The target is the N-terminal domain-containing protein annotated as lysozyme inhibitor LprI, from Acidiphilium (possibly one domain of it): MLHRAVFVAGAALAAMPGLLGGTGQACHPPPMIVARPNRREIAFLKGTQPLLDLEWWAVEALRCRFRTARWQAAIEERIAHESADAAKLLWPGDGKRQEQALSIFTAAQAEARREAEFASRLQCAALLSTGKLGELDHIAKAGGW

The starting design is a 70-residue minibinder: MARGYDDDDFSADEIEELLRIAAEISSRLESGADVSASEVIFYLMVLFLFGGFDDDDARSIWRRWRRRRR

Structure prediction before any mutation:
Amino acid sequence: MLHRAVFVAGAALAAMPGLLGGTGQACHPPPMIVARPNRREIAFLKGTQPLLDLEWWAVEALRCRFRTARWQAAIEERIAHESADAAKLLWPGDGKRQEQALSIFTAAQAEARREAEFASRLQCAALLSTGKLGELDHIAKAGGW
Amino acid sequence: MARGYDDDDFSADEIEELLRIAAEISSRLESGADVSASEVIFYLMVLFLFGGFDDDDARSIWRRWRRRRR
């Protein structure tokens, strides 16, 4: 489930003990990083969710041997392009925040990839019957968006 | 309020511009006019920020858009 991958990314933000355990600090800088995700970070994760679905189905197609690793790589290149554009829209001119958001997305993408590797024969059959392969073929070709 | 660029706050002008762009994209989605993937993603982000969307709504919008690109 792609929400588990998003939850892992969110847990990584919540699992920054340095922010929670800022004990013993004698200097006076306020914490500049808030543990909770802000509205832009939440919007980024939600708006890019469809790209994680595409990653999932592309890995299933490879696992089921319906398509090749080169085809999957082409789709992943498009996913990387679109996720980078989404980050630029929310953090224009702020490469550091863009990179932070993309790191979270990339972690979620890796989790989706790892889970989709275990596609069952029923999931393979569903991939054929729902037309997902045709949709992904369109994305894999240059200029297909 | 001593909030900087990193805060969640949006100015009224920012909100108006985001909503204007989203409405234009929505009009094109409804009419079947051409909409890029980046524009759909932008539309989804604006809906989440201001429209109370959920994941099923987002997937429905994306799926409709993809089906129309044939």
């Amino acid at each position: 489930m792609l929400h588990r991958a998003v939850f892992v990314a969110g847990a990584a933000l919540a699992a920054m003990p340095g922010l929670l355990g800022g004990t013993g600090q004698a200097c006076h800088p306020p914490p500049m990083i808030v543990a909770r995700p802000n509205r832009r970070e939440i919007a980024f994760l939600k708006g890019t969710q469809p790209l994680l679905d595409l990653e999932w189905w592309a890995v299933e197609a490879l696992r089921c041997r319906f398509r090749t690793a080169r085809w999957q790589a082409a789709i992943e290149e498009r996913i990387a392009h679109e996720s980078a554009d989404a980050a630029k829209l929310l953090w224009p001119g702020d490469g550091k925040r863009q990179e932070q958001a993309l790191s979270i997305f990339t972690a979620a993408q890796a989790e989706a990839r790892r889970e989709a590797e275990f596609a069952s024969r029923l999931q393979c059959a569903a991939l054929l019957s729902t037309g997902k392969l045709g949709e992904l073929d369109h994305i894999a070709k240059a200029g297909g968006w | 309020m001593a909030r900087g660029y990193d805060d969640d706050d949006f100015s009224a002008d920012e909100i108006e511009e985001l909503l204007r762009i989203a409405a234009e994209i929505s009009s094109r989605l409804e009419s079947g006019a051409d909409v890029s993937a980046s524009e759909v993603i932008f539309y989804l982000m604006v809906l989440f920020l201001f429209g109370g969307f959920d994941d099923d709504d987002a997937r429905s919008i994306w799926r409709r858009w993809r089906r129309r690109r044939r």

The site is mostly helical. Target residues A43, F44, G47, P50, L51, A86, L89 and L90 form a largely nonpolar surface, bordered by R39, R40, K46, E82 and W145. The binder lays its third helix across this surface, with its fourth helix alongside and an early loop near the target's R39 and R40. All structures and outcomes here are computed rather than measured, with each effect based on how a predictive model rates the interface.

## R69H and R70Y

Carrying R69H and R70Y, the binder is predicted to bind worse than the starting design. Its R69 originally rests against the target's W145 and hydrogen-bonds to that residue's backbone, while R70 has no steady partner. The shorter histidine may not reach as far, but the variant has no reliable modelled pose, and the two substitutions cannot be separated.

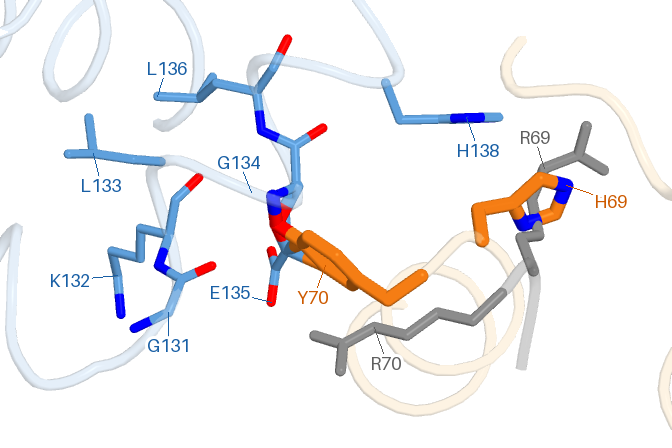
R69H and R70Y near target residues E135 and H138, with old side chains in gray, new ones in orange and target residues in blue. Throughout, dashed lines are the polar contacts of just the one model drawn; only those that persist from model to model count as bonds in the text.

## F10V and F42M

What the F10V and F42M variant does to predicted binding is reduce it. The binder's F10 lies against the target's R40, and its F42 against L89. Removing both flat rings plausibly costs packing surface, although the model cannot place this variant well enough to show it.

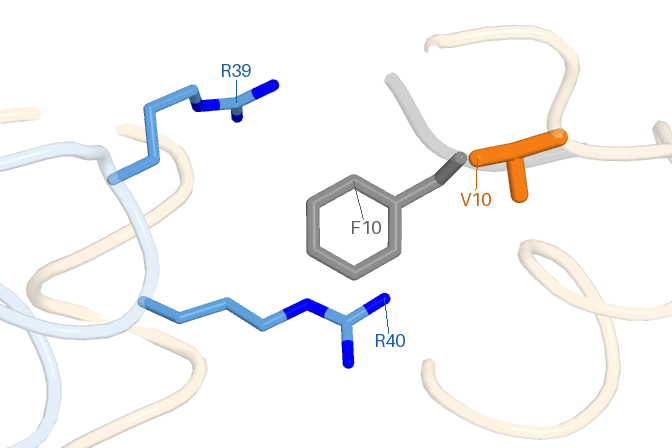
F10V, overlaid on the earlier pose, beside target residues R39 and R40.

## A37Y and F42L

Following A37Y and F42L, the modelled complex is about as stable as before, but the binder sits differently. Its position 37 leaves the target's E82 and W145 for L52, W56, A112 and the backbone of A108, while position 42 moves from L89 to Q49. This says little about whether tyrosine fits the original site, and the starting design stays.

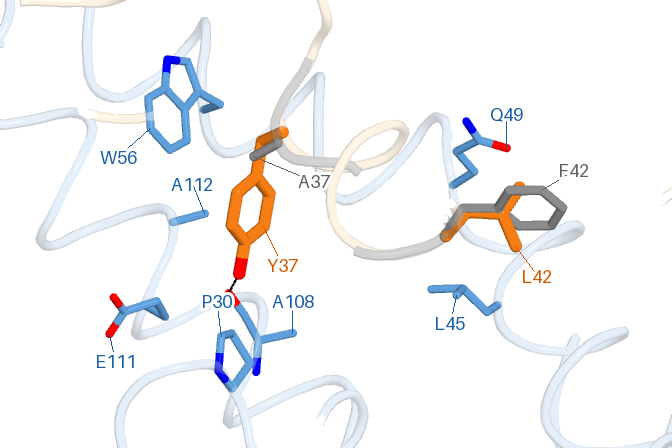
A37Y and F42L, with the old binder overlaid on the new pose, near target residues Q49, W56, A108 and A112.

## S38E

Predicted binding, given S38E, drops sharply. The binder's S38 only grazes the target's E82 and D85. Glutamate would push a longer, negative side chain toward those two acids, so repulsion and crowding are likely explanations. No dependable pose emerges.

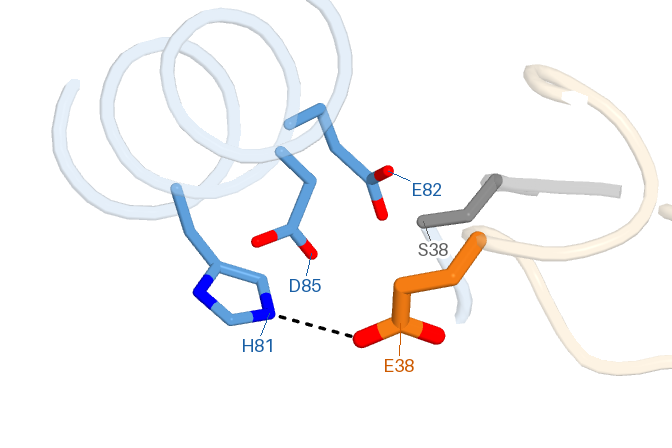
S38E beside target residues H81, E82 and D85.

## D8A

The D8A variant is likely to bind about as well as the starting design. The binder's D8 touches the target's N38 and R39 and hydrogen-bonds to the R39 backbone. Alanine keeps only a faint contact with R39, in a shifted pose. The aspartate's interactions look dispensable, but with nothing gained, the substitution is left behind.

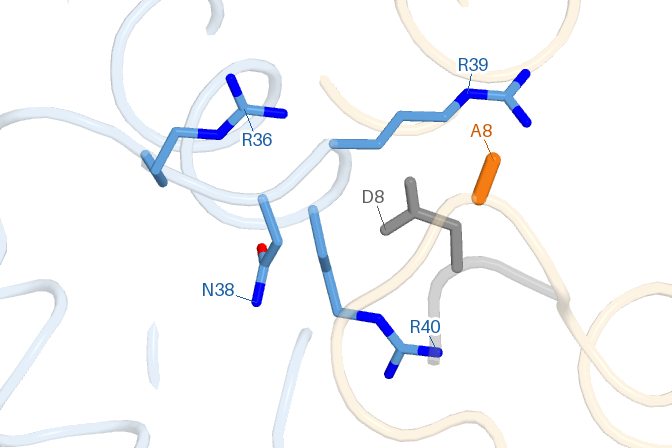
D8A near target residues N38, R39 and R40.

## L49K and R69M

With L49K and R69M installed, the design is expected to be a far inferior binder, and the model finds no convincing pose. The binder's L49 normally packs against the target's R39 and A43, with a backbone hydrogen bond to R39. Lysine would bring positive charge to an already basic spot, while methionine cannot make R69's side-chain hydrogen bond to W145. Either could contribute.

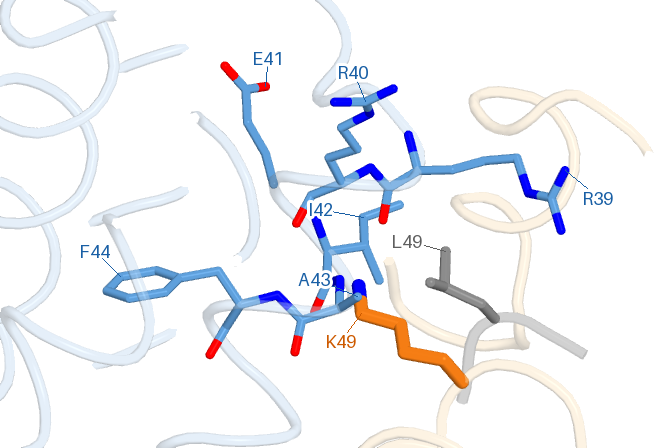
L49K, overlaid on the earlier pose, near target residues R39, R40 and A43.

## G4R

Carrying G4R, the binder is predicted to bind better than the starting design. Neither residue makes steady contact with the target, and the binder's D8 even loses its contact with the target's N38, so the interface does not explain the gain. Arginine might steady the first helix, since it favors helices more than glycine does. G4R is carried forward.

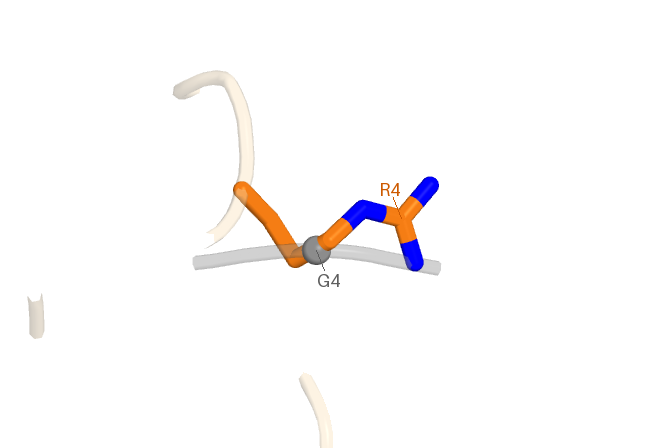
G4R, with no target residue close enough to be drawn.

## W62I

The effect of W62I on predicted binding, relative to the best design so far, is to reduce it. The binder's tryptophan spans the target's P50 and W145, whereas isoleucine reaches only P50. The pose shifts: the binder's E14 loses a salt bridge with R40, A37 leaves E82, and S38 trades one hydrogen bond to E82 for another. The broad ring seems to help seat the whole binder.

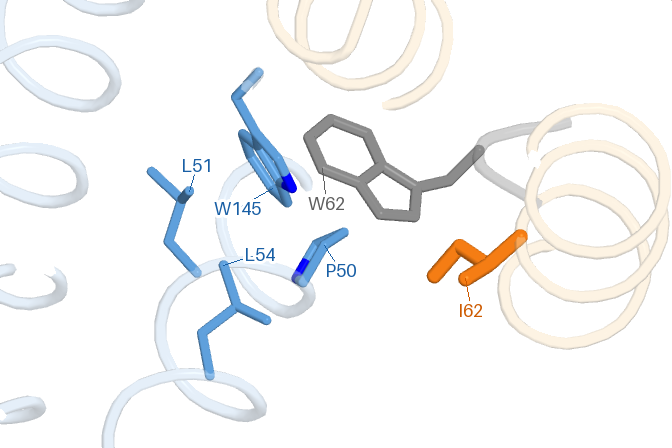
W62I near target residues P50, L51 and W145.

## D6Y and R70H

Following D6Y and R70H, the complex is predicted to be about equally stable. The binder's position 6, previously without a steady partner, now brushes the target's R36 and N38. H70 rests more fully on the target's H138 than arginine did, and the binder's L44 gains contact with P50. These additions bring no clear benefit, and neither substitution is kept.

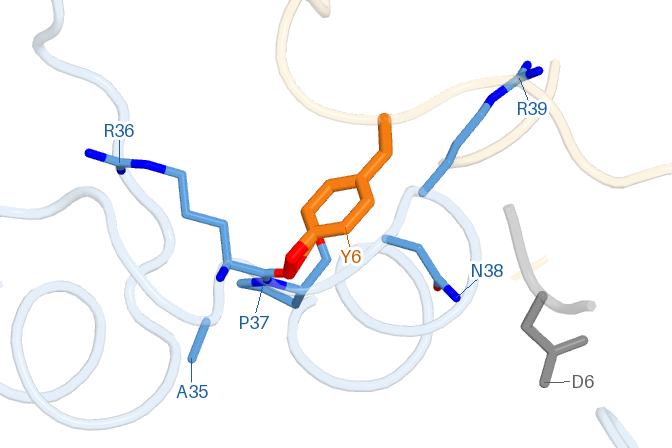
D6Y, with the old binder overlaid on the new pose, near target residues R36 and N38.

## M45I

Predicted binding, given M45I, rises. Both binder side chains pack against the target's A43, F44 and L90. Isoleucine gives up A86 and picks up G47, which the binder's I41 stops touching. A compact, branched side chain may fit this nonpolar patch more snugly than flexible methionine. M45I joins G4R in the best design so far.

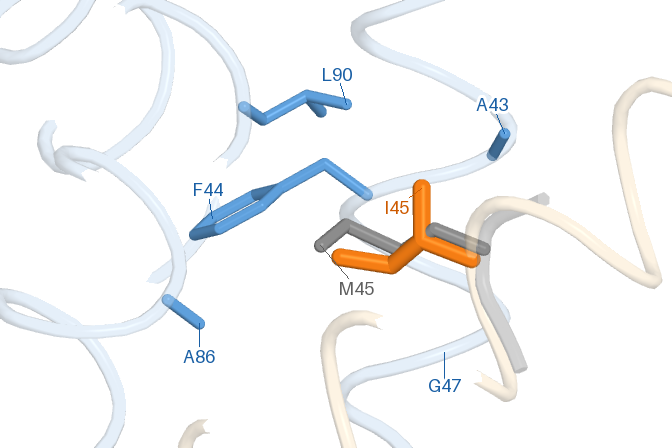
M45I among target residues A43, F44, G47, A86 and L90.

## L44R

The L44R variant is likely to bind about as well as the best design so far. The binder's L44 only skims the target's G47 and P50. In the variant's different pose, arginine lies against M32 and forms a salt bridge with E111. That pairing is no evidence that arginine suits the original site, and leucine stays.

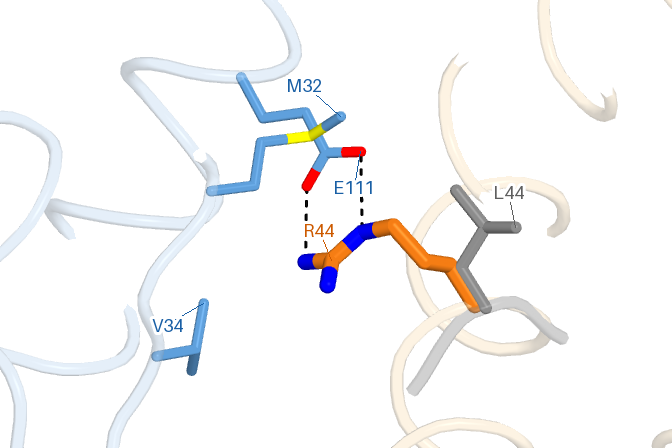
L44R, with the old binder overlaid on the new pose, near target residues M32 and E111.

## F10P

With F10P installed, the design is expected to be a much poorer binder. Its F10 lies against the target's R39 and R40, whereas proline meets P37 and N38 in a different pose. Proline removes a ring well suited to packing against arginines, and it also constrains the loop backbone. The earlier loss with F10V and F42M is consistent with a role for that ring.

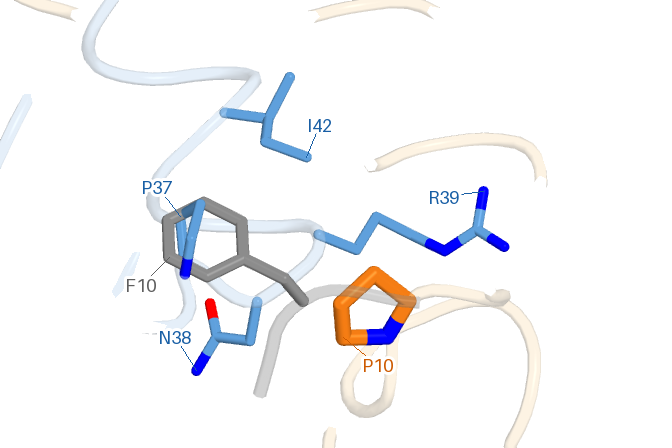
F10P, with the old binder overlaid on the new pose, near target residues P37, N38 and R39.

## I41Y and R59M

Carrying I41Y and R59M, the binder is predicted to bind far worse than the best design so far, with no trustworthy pose. Its I41 nestles among the target's T48, L51 and A86, where tyrosine may be too bulky. R59M also removes a salt bridge with the target's D53, so this variant alone cannot assign the loss.

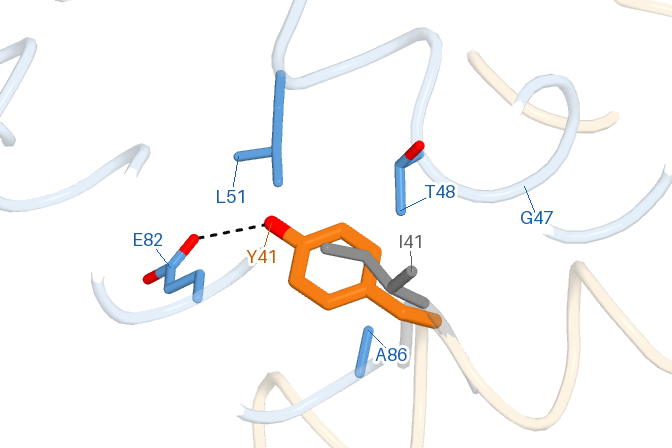
I41Y among target residues T48, L51 and A86.

## E17R and R59E

What E17R and R59E do to predicted binding is improve it. The binder's E17 has no steady partner, but R17 hydrogen-bonds to the backbone of the target's L89 and L90 and packs against P92, despite the nearby positive charge of R40. E59 gives up the D53 salt bridge and finds no replacement.

The new backbone bonds are an appealing explanation, though neither substitution is tested alone. The salt bridge appears expendable, which casts more suspicion on I41Y in the previous variant. Both substitutions are carried forward.

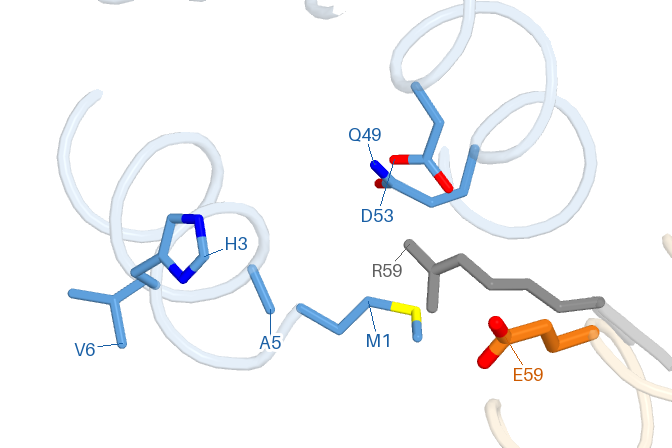
R59E near target residues Q49 and D53.

## A37L and L44A

Following A37L and L44A, the modelled complex is much less stable. The binder's position 37 keeps the target's E82 but exchanges W145 for L51, while A44 retains only a glancing contact with G47. The pose shifts, and the binder's R17 loses its hydrogen bond to L90. The larger residue at 37 may pry the helix out of place, though trimming L44 could matter too.

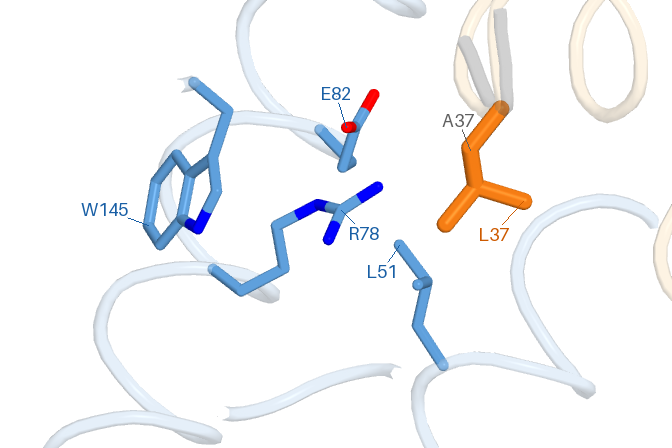
A37L near target residues L51, E82 and W145.

## L18Y and F53L

Predicted binding, given L18Y and F53L, rises. The binder's L18 hardly reaches the target's L90. Tyrosine packs against it and hydrogen-bonds to both its backbone and R40, and the binder's R17 no longer sits close to R40's like charge. Position 53 has no steady target contact either way. Tyrosine's ring and hydroxyl therefore look like the probable source of the gain, though they are not tested separately from F53L. Both substitutions are kept.

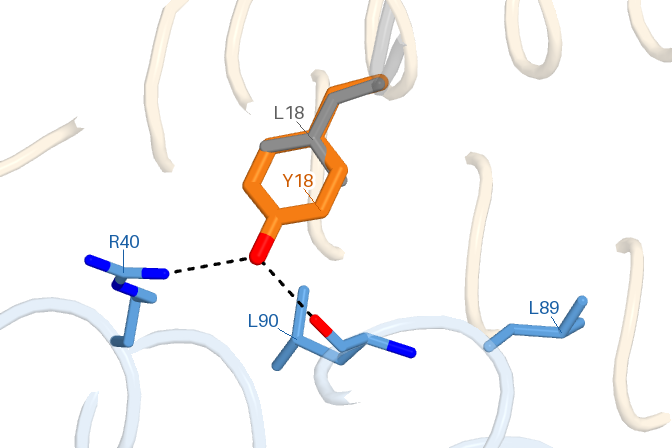
L18Y beside target residues R40, L89 and L90.

## I45L

The I45L variant is likely to bind far less avidly than the best design so far. Leucine still touches the target's A43, F44 and L90 and adds G47, while the binder's L49 loses contact with R40. These small differences hardly explain so large a drop. Since isoleucine also outperforms methionine, its branch close to the backbone may be what suits this patch.

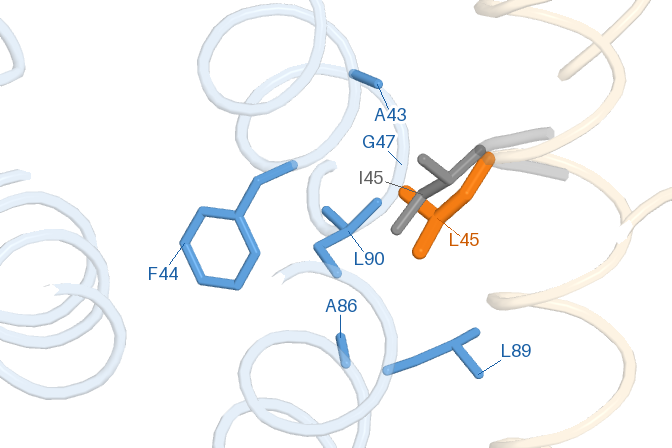
I45L among target residues A43, F44, G47 and L90.

## D6Y and F48L

With D6Y and F48L installed, the design is expected to be an inferior binder. Its D6 by now packs against the target's N38, a contact tyrosine does not keep. F48 covers the target's K46 and G47, but leucine reaches only K46. D6Y was tolerated earlier alongside R70H, which points toward the lost phenylalanine, although D6 had no contact to lose then.

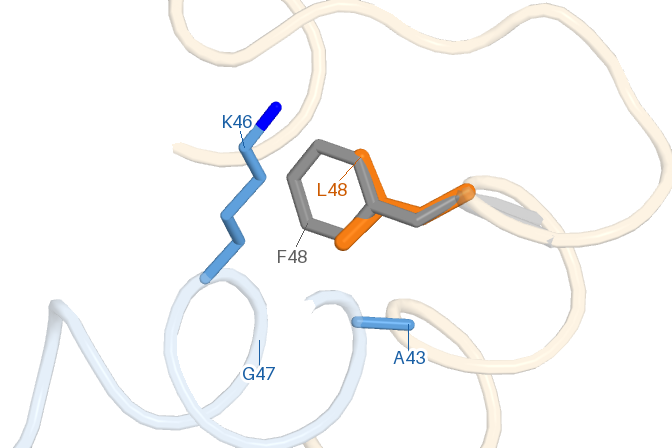
F48L near target residues A43, K46 and G47.

## The resulting design

The best design overall carries G4R, E17R, L18Y, M45I, F53L and R59E: MARRYDDDDFSADEIERYLRIAAEISSRLESGADVSASEVIFYLIVLFLFGGLDDDDAESIWRRWRRRRR

It is predicted to bind far better than the starting design, with a confidently modelled interface.

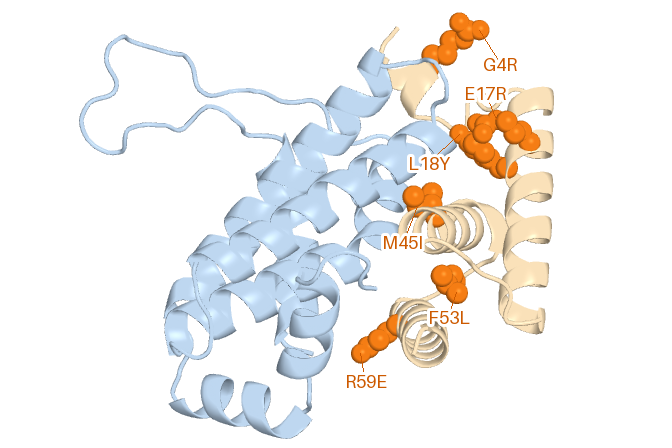
The final complex, with the target in pale blue, the binder in pale orange and side chains that differ from the start as orange spheres.

## What this target wants

The predictions favor a closely fitted nonpolar face on the binder's third helix. The clearest preference is isoleucine at 45, against the target's A43, F44 and L90, ahead of both methionine and leucine. The binder's I41, F42, F48 and L49 complete that face, though the evidence for them comes from paired substitutions. Small residues at 37 and 38 appear to suit the approach to the target's E82.

Around this core, the predictions favor aromatic rings: the binder's F10 against the target's R39 and R40, and W62 across P50 and W145. They also favor R17 and Y18, which hydrogen-bond to the target's backbone at L89 and L90, although each arrived with a second substitution. Arginine at 4 helps without a steady contact, while the binder's D8 contacts and R59 salt bridge seem optional.

The modelled results argue against glutamate at 38, proline at 10 and isoleucine in place of W62. More tentatively, they discourage extra bulk at 37 or 41 and positive charge at 49. At this site, the predictions reward side chains that match the local shape and charge, and added contacts alone are a poor guide.